# Side-chain replacements in a minibinder against a four-helix bundle protein

The starting design was a 93-residue minibinder that rested its first and fourth helices against a four-helix bundle protein from a Deltaproteobacteria bacterium.

Target: MTMLVAYTVALDLIRSLRPVVEQLKTYDANIADQVTRAATSITLNIGEGSRRGGKDPKRFYRMAQGSAGEIRAAIDTADAWGWKVETTEARRLLDRELALLYGLCC

Starting design: SRFDDFKKEVIKIKKELLKANGIDLKKDPSAFDKHSFSDFSLEELIKSFLKLKKKGFTDLAISFLENQAEMAIMDGDDKYLKSVNETMKVLRQ

Backbone model:
Amino acid sequence: MTMLVAYTVALDLIRSLRPVVEQLKTYDANIADQVTRAATSITLNIGEGSRRGGKDPKRFYRMAQGSAGEIRAAIDTADAWGWKVETTEARRLLDRELALLYGLCC
Amino acid sequence: SRFDDFKKEVIKIKKELLKANGIDLKKDPSAFDKHSFSDFSLEELIKSFLKLKKKGFTDLAISFLENQAEMAIMDGDDKYLKSVNETMKVLRQ
């Protein structure tokens, strides 16, 4: 069974977010925690939506979309505060992840 | 964000495709969600997705189509799967 590309990219997104979370912690530990929880939620929801024999997989993919949007909002918030957080690779992977999830559910 | 701009363009090309196929979204707004890209011909899909390429969204368009192909496989929709694969092939050129 081949893993969905959206799942693989979500793992790559998590890897790109490790340094982002460390930088966010220097400004606001709560936003850093929110990013960690949201990123974890993406992989868990893709896993649940792709589960063999499951019903309404699109519900889970939409939840993953929401979590990806939450990460983007946290990064946008950090920018609005003027915090120095290097997010270029994470934003690129977020855009790709959102496009992949859009193709799964919408 | 760049994805938000991409999504707006995808919505725009779907609305154009629906209108070209005689569907009046002002009279039936729910038709947007009731139709999918699988309802359109290969020629229509290629023409529409090339607009996304012209606007600089080739990478996101391919990502979107990759998972449309996965859903076509899950649905057993071989005709749409072939259309999606051909559309991606054109975008990659």

Every structure and binding effect described here was computed, not measured.

From the binder's first helix, F3 lay against target D95, L98, A99 and Y102, while D4 paired with target R72. Its fourth helix, from L60 to M71, followed the target's last helix from D95 to L104 and also reached target L4.

## F3E

In terms of binding the target, F3E presumably made the binder far inferior to the running best, the starting design. Binder F3 had touched four target residues and made a backbone hydrogen bond to target D95. With glutamate, no reliable pose emerged, probably because a largely nonpolar patch beside an aspartate suited an acid poorly.

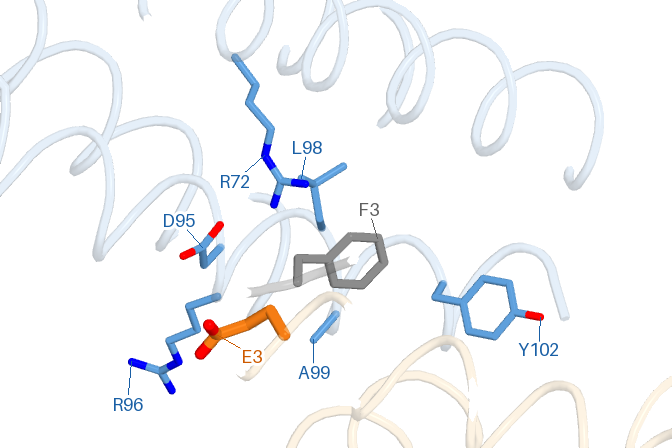
F3E near target R72, D95, L98, A99 and Y102, with the old side chain gray, the new one orange and target residues blue. Dashes in these pictures mark polar contacts in a single prediction; only those that persist from model to model count as bonds in the text.

## S63Y + M71R

Predicted affinity after S63Y + M71R was greatly reduced. Both replacements lay in the binder's fourth helix. Tyrosine extended serine's contact with target L100 to R96 and A99, but binder E66 lost its salt bridge to target R96. Arginine kept methionine's contact with target L104 while bringing positive charge near target K58. Either change could have been responsible.

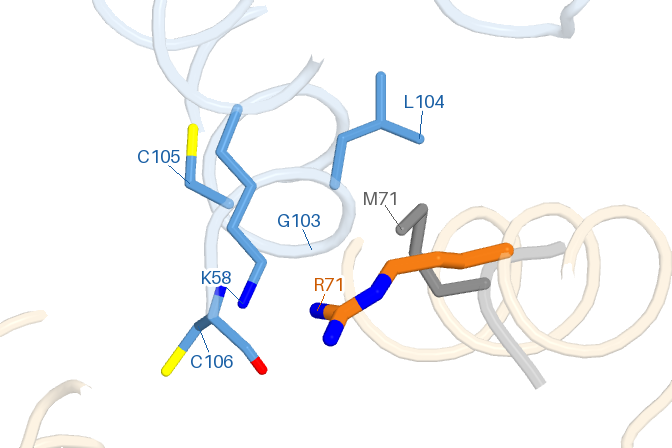
M71R near target K58, G103 and L104.

## D4E + S63Y

Judged against the running best, D4E + S63Y conferred much diminished binding in the prediction. The longer acid kept the salt bridge to target R72. Tyrosine again spread over target R96, A99 and L100, the bridge from binder E66 again vanished, and binder F3 stopped packing against target D95. The repetition cast suspicion on tyrosine's bulk, although no candidate isolated it.

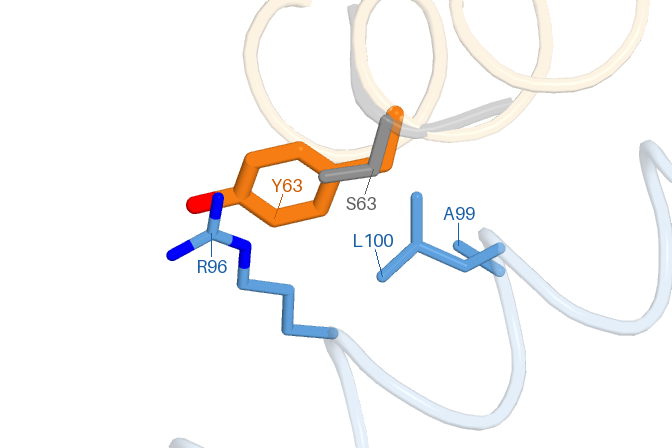
S63Y near target R96, A99 and L100.

## L60V

L60V was predicted to leave the binder holding the target far less tightly. Leucine had rested on target D95 and A99, and the valine candidate could not be placed with confidence. Valine is shorter and less comfortable in a helix, and either property might have mattered.

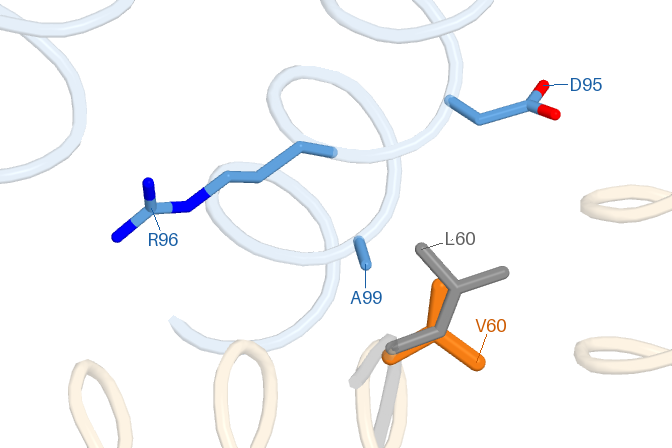
L60V near target D95, R96 and A99.

## D75E + V84A

The computed affinity conferred by D75E + V84A exceeded that of the running best. Neither original residue had steadily touched the target. Binder E75, in the fourth helix, now grazed target K58, while A84, in the binder's fifth, remained out of contact. Binder Q68 also gained packing against target G103. These small changes did not clearly explain the gain, and both replacements were carried forward.

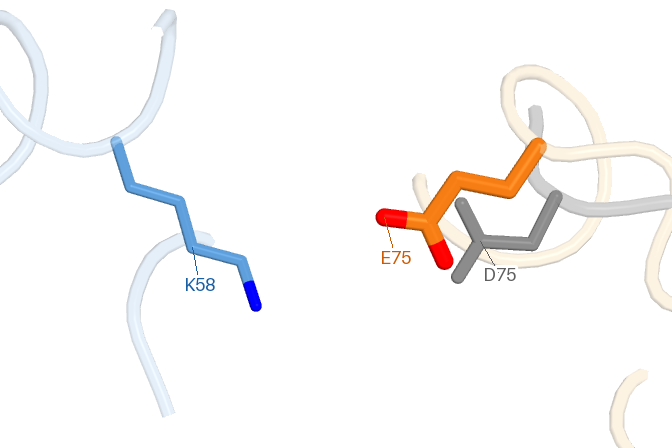
D75E near target K58.

## E70Q

For modelled binding, E70Q made the binder far superior to the running best. Glutamate had simply leaned on target L4. Glutamine kept that contact and added hydrogen bonds to the backbone of target M3 and V5. Binder N67 also switched its hydrogen bond from the backbone of target L100 to that of target A6.

An amide can donate hydrogen bonds as well as accept them, whereas a carboxylate only accepts. That probably made glutamine a better partner for the exposed backbone near the target's N-terminus. E70Q was kept.

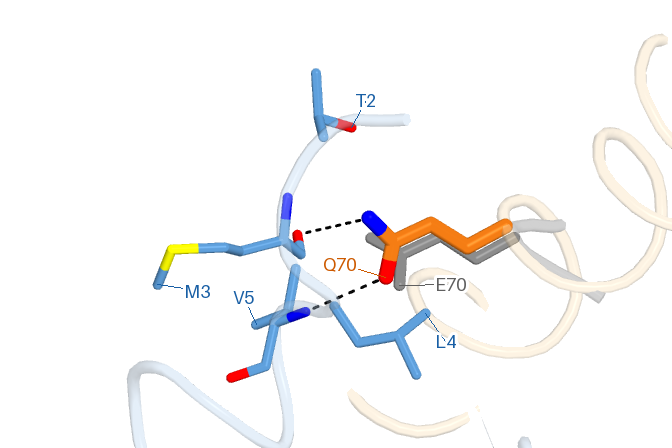
E70Q near target T2, M3, L4 and V5.

## Q68Y

Expected affinity after Q68Y was sharply reduced. Binder Q68 had hydrogen-bonded to the backbone of target G103 and C106. Tyrosine still lay against that glycine but kept only the second bond. Binder F3 also lost its hold on target D95, and binder N67 its bond to target A6, suggesting that the ring disturbed the wider fit.

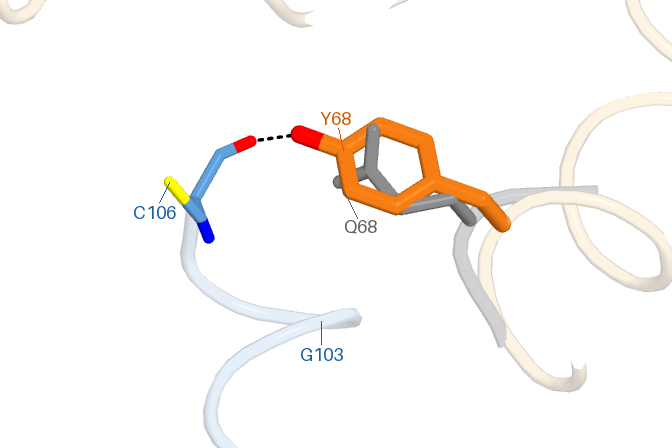
Q68Y near target G103 and C106.

## L60R

Compared with the running best, L60R conferred greatly diminished predicted binding. Leucine's packing against target D95 and A99 gave way to an uncertain pose. Although arginine might have paired with the aspartate, a long charged side chain near target R96 apparently could not stand in for leucine.

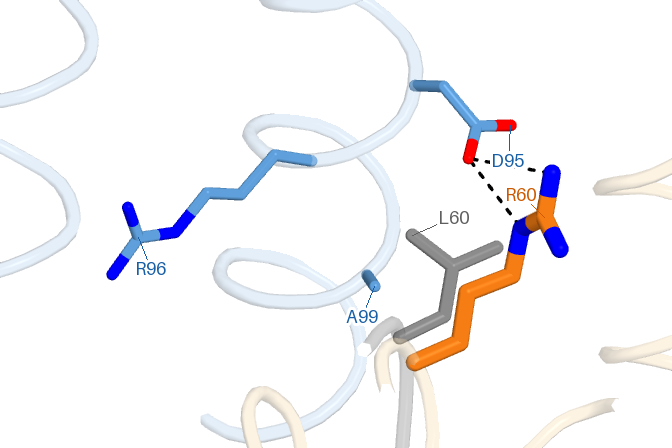
L60R near target D95, R96 and A99.

## F3L + L60F

F3L + L60F left the modelled binder attached far less tightly. Binder L3 retained target L98 and A99 but lost D95 and Y102, while binder F60 added target R96 to leucine's contacts. The pose shifted: binder F6, I11 and K14 found new contacts, but binder S1 and D4 both let go of target R72. Keeping both positions hydrophobic was evidently not enough, and shape seemed to matter too.

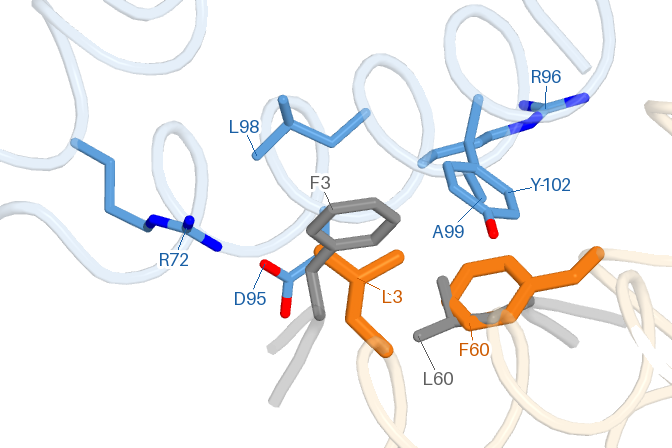
F3L + L60F near target R72, D95, R96, L98, A99 and Y102.

## S63K

The predicted affinity conferred by S63K trailed that of the running best by a wide margin. Serine had sat against target L100, and lysine yielded no dependable pose. Crowding would fit both this and the tyrosine candidates, and repulsion from target R96 may have added to it.

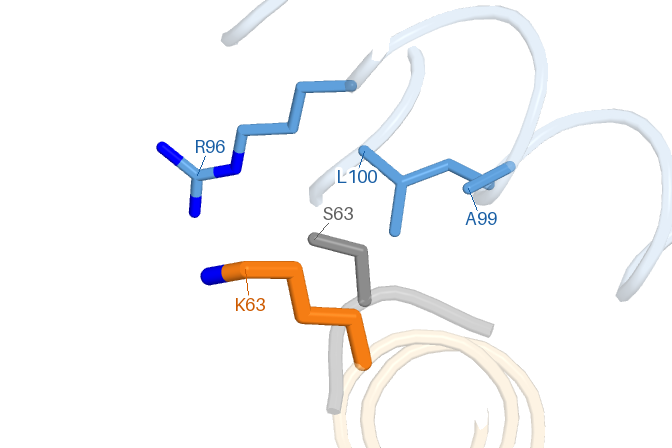
S63K near target R96, A99 and L100.

## L60Y + Q70E

In terms of computed binding, L60Y + Q70E made the binder far inferior to the running best. Binder L60 had covered target D95 and A99, and binder Q70 had bonded to the target's N-terminal backbone, but this candidate had no trustworthy placement. Q70E undid an earlier gain, so tyrosine's share of the loss remained unknown.

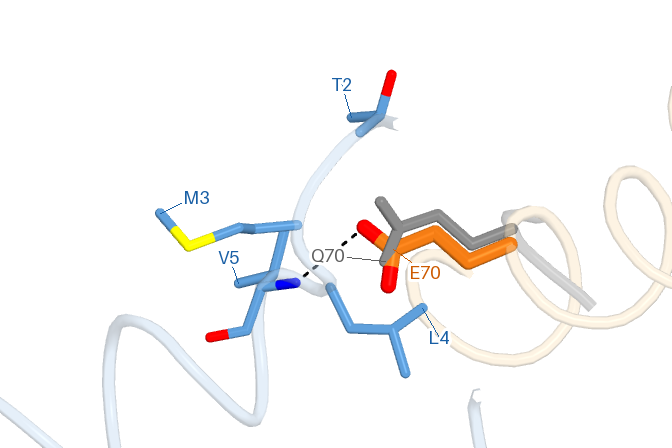
Q70E near target T2, M3, L4 and V5.

## Q68L

Modelled affinity after Q68L fell steeply. Leucine still touched target G103, but its nonpolar side chain could not make glutamine's hydrogen bonds to the backbone of target G103 and C106, a likely cause of the drop. Binder N67 regained its bond to target L100, while binder F3 lost its bond to target D95.

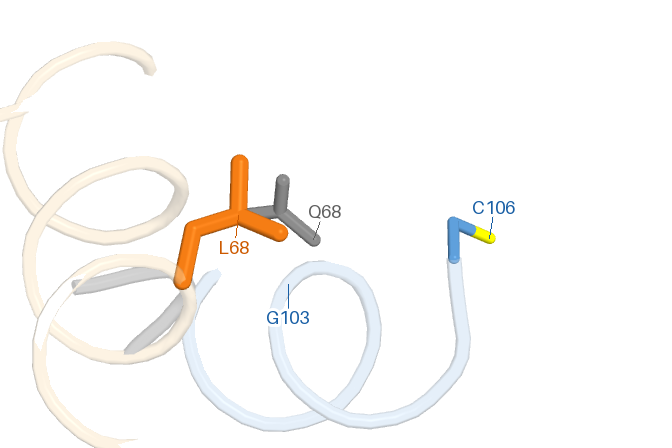
Q68L near target G103 and C106.

## R2K + Q70D

Judged against the running best, R2K + Q70D conferred diminished predicted binding. In the binder's first helix, lysine only brushed target D95, as arginine had. Aspartate kept glutamine's contact with target L4 and its bond to the V5 backbone, but lost the bond to target M3. That loss was the likelier explanation, though the replacements were not separated.

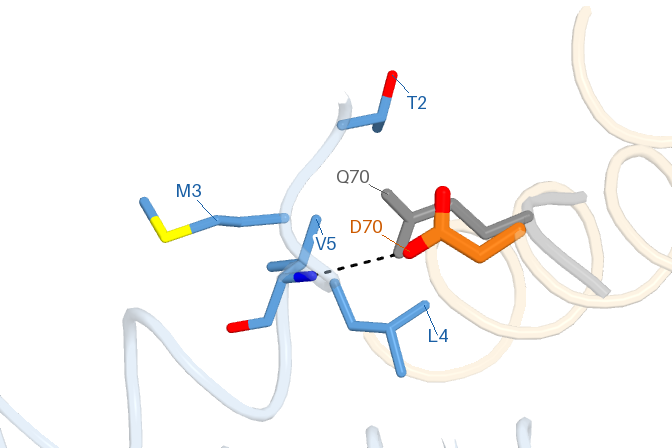
Q70D near target T2, M3, L4 and V5.

## D33N + N67S

D33N + N67S was expected to leave the binder holding the target more tightly. Position 33, in the binder's second helix, made no lasting contact before or after. Binder N67 had bonded to the backbone of target A6 and rested on target L100 and L104. Serine bonded instead to the backbone of target L100 and added target G103 to that packing.

Nearby, binder F64 gained contact with target C106, while binder Q68 stopped packing against target G103. The smaller serine may have let the helices settle together, although a contribution from D33N could not be excluded. Both were carried forward.

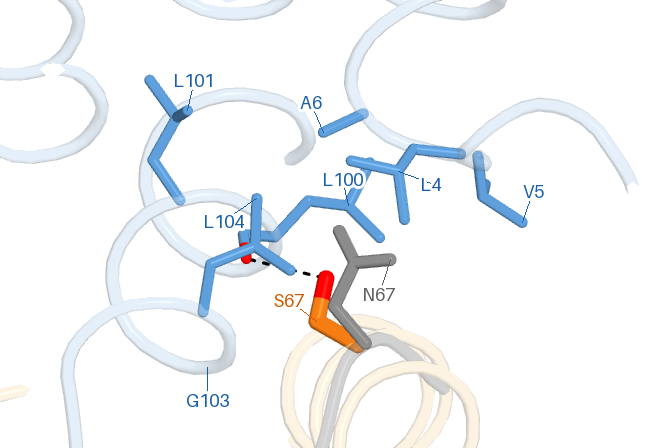
N67S near target A6, L100, G103 and L104.

## E66Q

The computed affinity conferred by E66Q roughly equalled that of the running best. The salt bridge to target R96 gave way to glancing contacts with target V5, R96 and L100. The bridge thus seemed dispensable here, hinting that its loss alone had not sunk the S63Y candidates. E66Q was not kept.

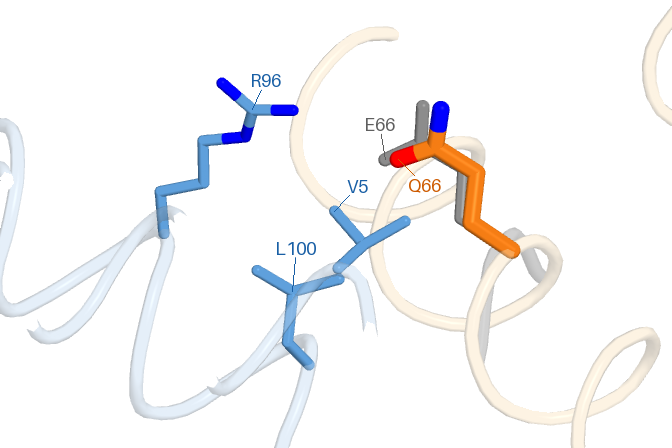
E66Q near target V5, R96 and L100.

## S48A + Q68E

For predicted binding, S48A + Q68E put the binder about on par with the running best. Position 48, in the binder's third helix, had no steady target contact either way. Glutamate only skimmed target G103 and C106, losing glutamine's hydrogen bonds. The contacts did not explain why this was tolerated when leucine was not, though glutamate's similar shape and polarity may have helped. Neither replacement was kept.

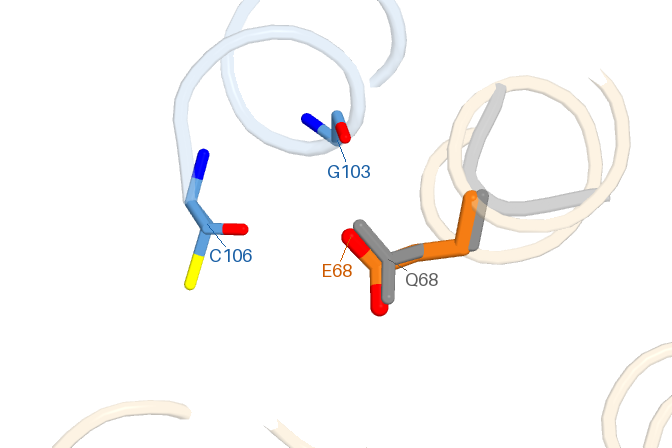
Q68E near target G103 and C106.

## The final design and what the target wanted

The overall best design carried D33N + N67S + E70Q + D75E + V84A. It was predicted to bind far better than the start, with a confidently modelled interface.

Final design: SRFDDFKKEVIKIKKELLKANGIDLKKDPSAFNKHSFSDFSLEELIKSFLKLKKKGFTDLAISFLESQAQMAIMEGDDKYLKSANETMKVLRQ

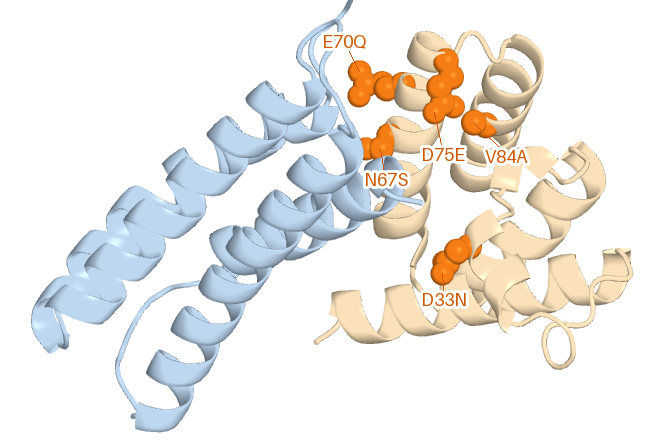
The final complex, with the target pale blue, the binder pale orange and side chains that differ from the start as orange spheres.

The predictions favored a hydrophobic core of binder F3, L60 and F64 along the target's last helix, with phenylalanine at 3 and leucine at 60 preferred in every comparison made. Beside target L100 they favored small side chains: serine at binder position 63 and, less certainly, at 67. The clearest single gain came from glutamine at binder position 70, whose amide engaged the target's N-terminal backbone. Binder positions 66 and 68 accepted either glutamine or glutamate.

The predictions argued against an acid at binder position 3 or 70, valine or arginine at 60, long or bulky residues at 63, and leucine or tyrosine at 68. Positive charge at binder position 71, near target K58, was suspect but never tested alone.